Client: Which surface of this dasyurid galectin does my nanobody cover?

The target is: MTQEIFIENMKLPPGSCIKVLGDILPNAKLFRINLGKDELNIGLHFNPRFKPHYPDNVIVCNNSKQGRWCQEIREKNPQFVPGQTISVSFIFDGKQFLVNMPNNNQMTFPNRLNLEEIDFLGIYGDFNVKKVDFE

The starting nanobody is: QVQLQESGGGLVQPGGSLRLSCAASGSNFKNNIIGWYRQPPGKQREWVATILGQDLEVYADSVKGRFAISRDNAKNTVYLQMNDLKPEDTAVYYCNARRKRRSSWGQGTQVTVSS

A model of the two together, with the target as the first chain:
Amino acid sequence: MTQEIFIENMKLPPGSCIKVLGDILPNAKLFRINLGKDELNIGLHFNPRFKPHYPDNVIVCNNSKQGRWCQEIREKNPQFVPGQTISVSFIFDGKQFLVNMPNNNQMTFPNRLNLEEIDFLGIYGDFNVKKVDFE
Amino acid sequence: QVQLQESGGGLVQPGGSLRLSCAASGSNFKNNIIGWYRQPPGKQREWVATILGQDLEVYADSVKGRFAISRDNAKNTVYLQMNDLKPEDTAVYYCNARRKRRSSWGQGTQVTVSS
């Protein structure tokens, strides 16, 4: 079952924080949280993937430009566990995305597209959203 | 597939209230993500509020605390209760229904907030 959350034309300036609370499904394969300009121009594709559907538990991050994926960055030991309720926050400062994860874990991803604002939020995959806050 | 009709717009004084309705025709209304958007005069359309999944409500900062989105699945209708209206809320308000990668838009309803 794929849950689809899609908000466009948000016009979130630098300094904005997006907080997402949700449940990772018990047999989760993957989920995706995408932030950017639109579906084809994603500034941050945040894609946790889970065993046994993938060789390792990993967070794959990328951006897309005009519908084409760019260079992946992978985090080896994701803080997310199937069946867990998690909170993750995304802070866009104009130069990068700062991702705050459970247990005070953080990662960053550069603003490769030189976005001036975040207009698009998409949430897909094996993840049931319970709350989305903008700060 | 889903056809949308907005209603409830009008002229209102600052501080006033309006309730917009978005009536949907067609099947599977409850399976759609429903959102309200608005287009102020001379500006791009902007997001206002969305109902997600299990009736989770999400609001743009500019309307948080003043607007309330709700749905009545028995009537296939989504409402936008707008309180404490301000001149900057003047816009054409559109509802949007989305399922997977398909979107449907209504024709819009005008809201004008002025003395």

Consultant: Mainly the strands near the target's two ends, Glu4 to Glu8 and Val129 to Phe134. All structures and binding outcomes here are computed rather than measured. Numbering is sequential along each chain, not an antibody scheme.

Client: The first step is S103K, in CDR3, where serine has no steady target contact. What happens?

Consultant: The modelled interaction gets stronger. Lys103 forms a salt bridge with target Glu8, probably supplying reach and charge that serine lacks. It enters the working design.

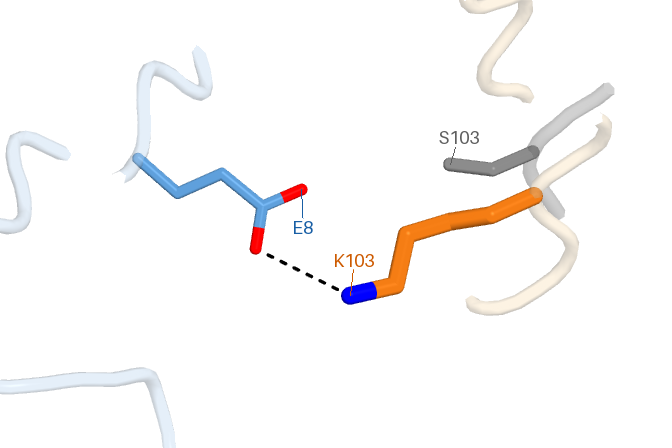
S103K beside target Glu8, with the old side chain gray, the new orange and target residues blue. Only one of the repeated predictions is pictured each time, with dashes for its possible hydrogen bonds; the text counts only contacts that most of the models share.

Client: And V58N, in CDR2? The valine rests against target Ile7, Val132 and Phe134.

Consultant: Expect a much weaker binder, with no reliable placement on the target. Polar asparagine presumably suits this hydrophobic patch poorly. Valine stays.

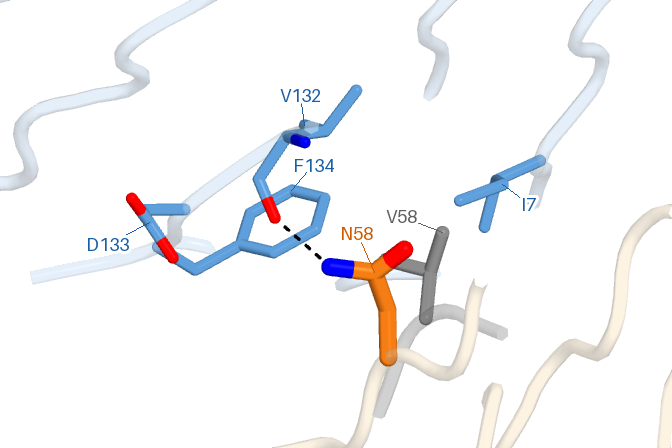
V58N with target Ile7, Val132 and Phe134.

Client: What about L52F? That CDR2 leucine touches target Gln3 and Ile5.

Consultant: Predicted binding is essentially unchanged. Phenylalanine meets target Ile5 and Ile7, apparently an even trade, so leucine remains.

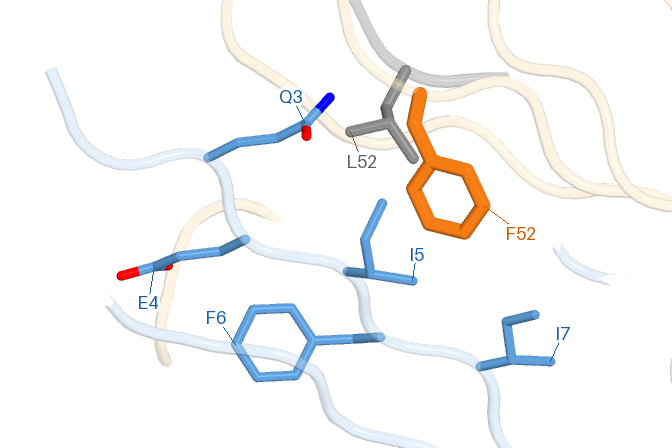
L52F with target Gln3, Ile5 and Ile7.

Client: Next is Y59L+R98P. Tyr59 grazes target Phe134, while Arg98 contacts target Phe6 and pairs with Glu39.

Consultant: The modelled interaction gets far weaker, and no dependable pose emerges. Proline may distort CDR3 besides removing arginine's contacts, but neither substitution is isolated. Both are dropped.

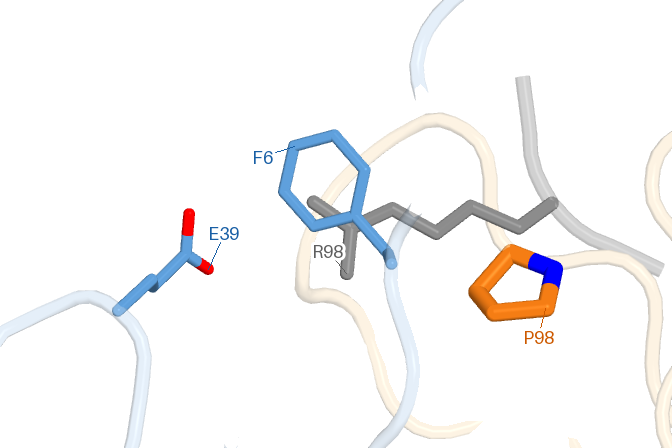
R98P with target Phe6 and Glu39.

Client: And I33V+R98Y? Ile33, in CDR1, shares target Phe6 with that same arginine.

Consultant: This is expected to be a stronger binder, and both are kept. Val33 touches target Glu4; Tyr98 gives up the salt bridge and lies against target Phe6 and Tyr124. Binder Lys100 gains a backbone hydrogen bond to target Glu4, though contacts with target Lys11 and Ile7 go. Aromatic packing may help, but the credit cannot be divided.

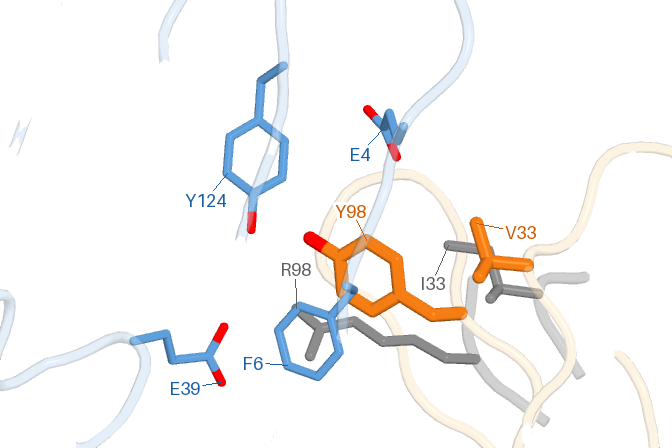
I33V+R98Y with target Glu4, Phe6, Glu39 and Tyr124.

Client: Y98F then removes the hydroxyl from the ring touching target Phe6 and Tyr124. Does that matter?

Consultant: The modelled interaction weakens. Phenylalanine retains both partners, so the contacts don't explain the loss. Tyrosine stays.

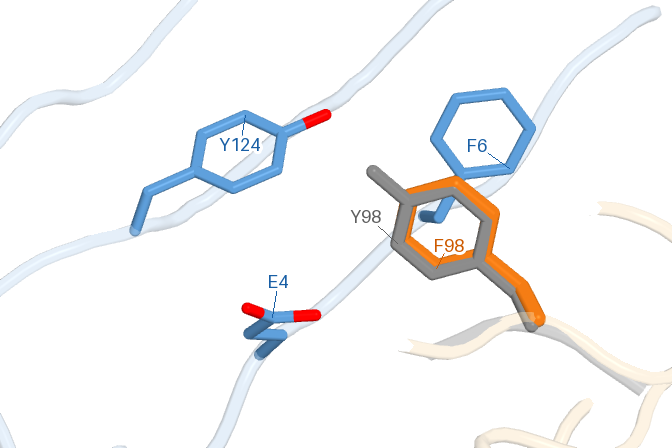
Y98F with target Glu4, Phe6 and Tyr124.

Client: How about V58I? The valine now leans on target Phe134 alone.

Consultant: A stronger binder is expected. Isoleucine reaches target Ile7, Val132 and Phe134, its extra carbon probably filling the hydrophobic patch better. Binder Glu46 also regains target Lys11. Ile58 joins the working design.

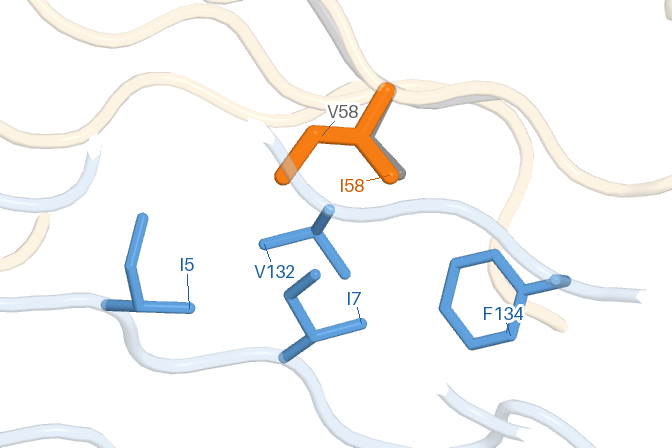
V58I with target Ile7, Val132 and Phe134.

Client: And V33L, where valine only brushes target Glu4 and Phe6?

Consultant: The modelled interaction strengthens, so leucine is carried forward. It settles against target Ile5 and Phe6. Its longer reach seemingly outweighs losing binder Leu52's contact with target Ile5 and a salt bridge between binder Lys103 and target Glu39.

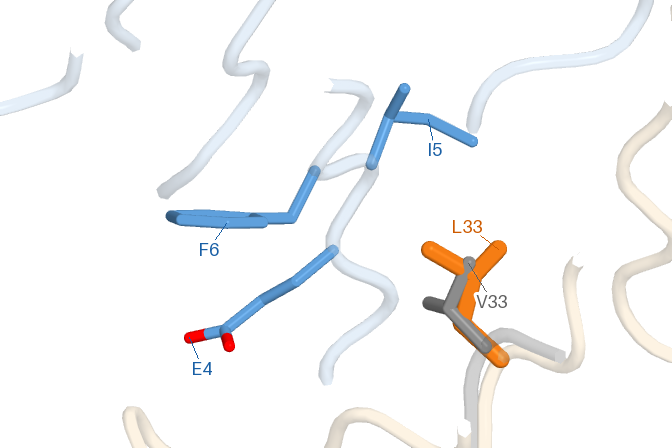
V33L with target Glu4, Ile5 and Phe6.

Client: What does I58Q+Y98H do? Ile58 covers target Val132 and Phe134; Tyr98 covers target Glu4 and Phe6.

Consultant: It makes the modelled interaction much weaker and is discarded. Gln58 keeps only target Phe134, and His98 only target Phe6. Reduced packing at either site could be responsible.

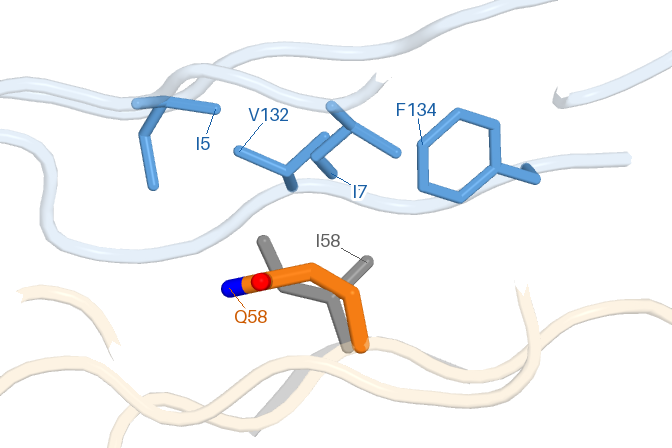
I58Q with target Ile7, Val132 and Phe134.

Client: I58T+Y59M changes that isoleucine again, plus the tyrosine skimming target Phe134. The result?

Consultant: A weaker binder is expected, so neither is kept. Thr58 touches target Phe134 and hydrogen-bonds to the backbone of Val132, while Met59 makes little contact. The bond may not repay lost hydrophobic packing, though methionine could contribute.

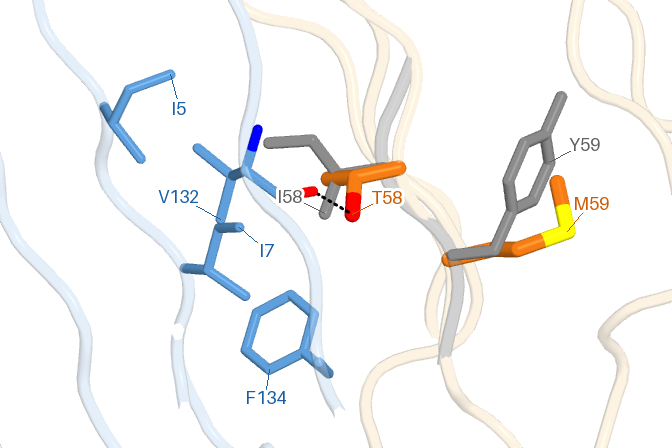
I58T+Y59M with target Val132 and Phe134.

Client: And L33G+R101K? Leu33 sits against target Ile5 and Phe6; Arg101, in CDR3, hardly reaches target Glu4.

Consultant: The modelled interaction weakens sharply, and both are set aside. Gly33 makes a backbone hydrogen bond with target Glu4, and Lys101 touches target Glu39. These apparently cannot replace what the original side chains provide.

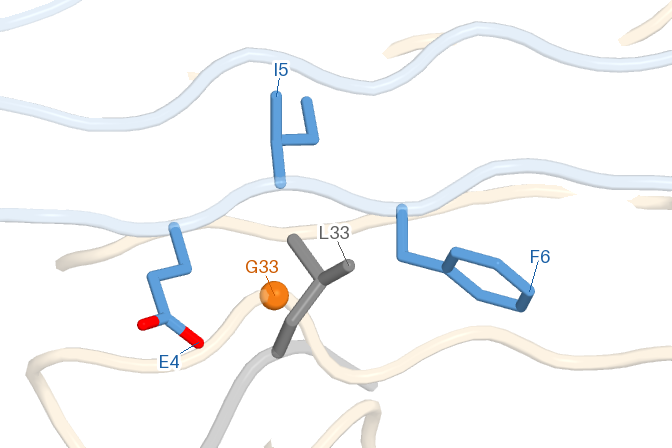
L33G with target Glu4, Ile5 and Phe6.

Client: Suppose L33Q replaces that leucine on target Ile5 and Phe6?

Consultant: Predicted binding holds about level. Glutamine lies against target Phe6 and hydrogen-bonds to its backbone, perhaps offsetting the lost Ile5 contact, which binder Leu52 picks up. The working design keeps leucine.

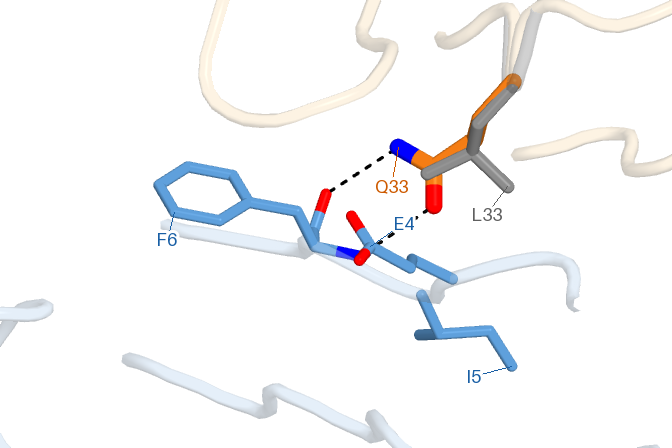
L33Q with target Glu4, Ile5 and Phe6.

Client: What of L33I+R101S, replacing the same leucine and the arginine near target Glu4?

Consultant: This is expected to be a far weaker binder and is not adopted. Ile33 contacts target Glu4 and Ile5 but misses Phe6, and Ser101 finds no lasting partner. Isoleucine's branching, arginine's removal or both may be responsible.

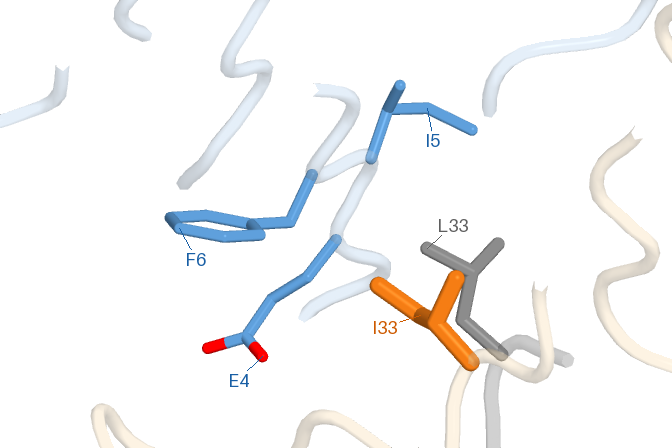
L33I with target Glu4, Ile5 and Phe6.

Client: And L33G alone, removing the side chain from target Ile5 and Phe6?

Consultant: The modelled interaction gets weaker, probably because glycine makes no steady contact. Leucine stays. The loss is smaller than with L33G+R101K, suggesting that binder Arg101 matters despite its sparse contacts.

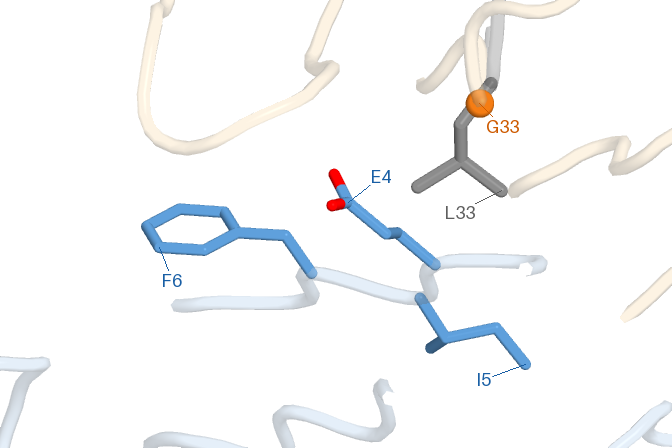
L33G with target Glu4, Ile5 and Phe6.

Client: How does L56I fare? This CDR2 leucine touches target Val129 and Lys131.

Consultant: The modelled interaction is about as strong as before. Isoleucine shifts to target Lys130, apparently comparable packing, and is not retained.

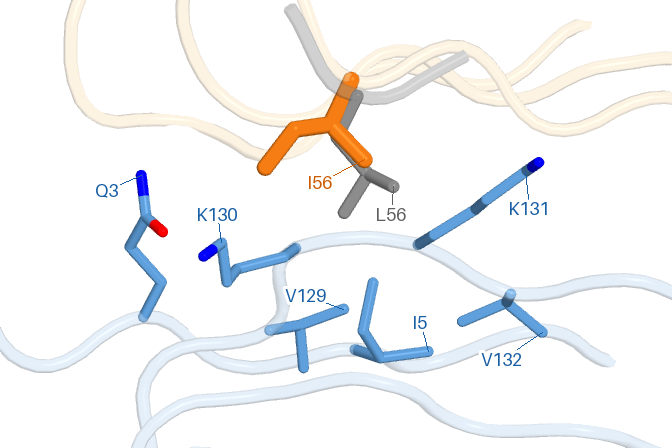
L56I with target Val129, Lys130 and Lys131.

Client: Which design is best overall?

Consultant: The one carrying I33L+V58I+R98Y+S103K, expected to be a much stronger binder than the start, with a confidently predicted interface.

Its sequence is: QVQLQESGGGLVQPGGSLRLSCAASGSNFKNNLIGWYRQPPGKQREWVATILGQDLEIYADSVKGRFAISRDNAKNTVYLQMNDLKPEDTAVYYCNAYRKRRKSWGQGTQVTVSS

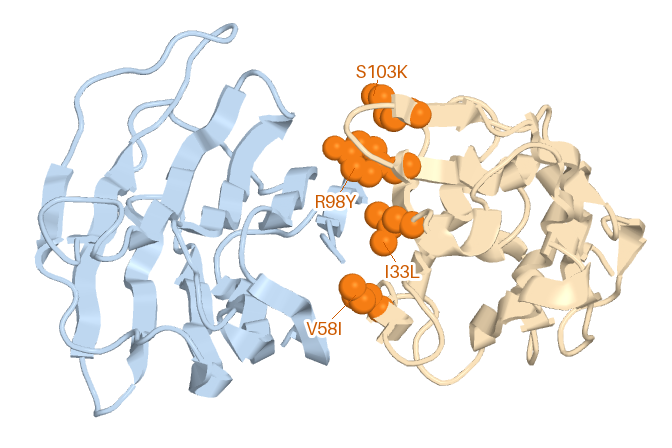
The final complex, with the target pale blue, the binder pale orange and side chains that differ from the start as orange spheres.

Client: So what does this target want from a binder?

Consultant: The predictions favor hydrophobic packing along its strands, with a complementary charge alongside. That means binder Ile58 on target Val132 and Phe134, Tyr98 on target Glu4 and Phe6, and Lys103 paired with target Glu8. Binder position 33 does best reaching target Phe6 with leucine or glutamine. Framework Trp47, never varied, covers target Ile7, Met10 and Phe134.

Binder positions 52 and 56 tolerate the hydrophobic swaps tried. The predictions disfavor polar residues at 58, glycine at 33 and phenylalanine at 98. Proline or histidine at 98 and replacing Arg101 also look risky, though that evidence comes only from paired substitutions.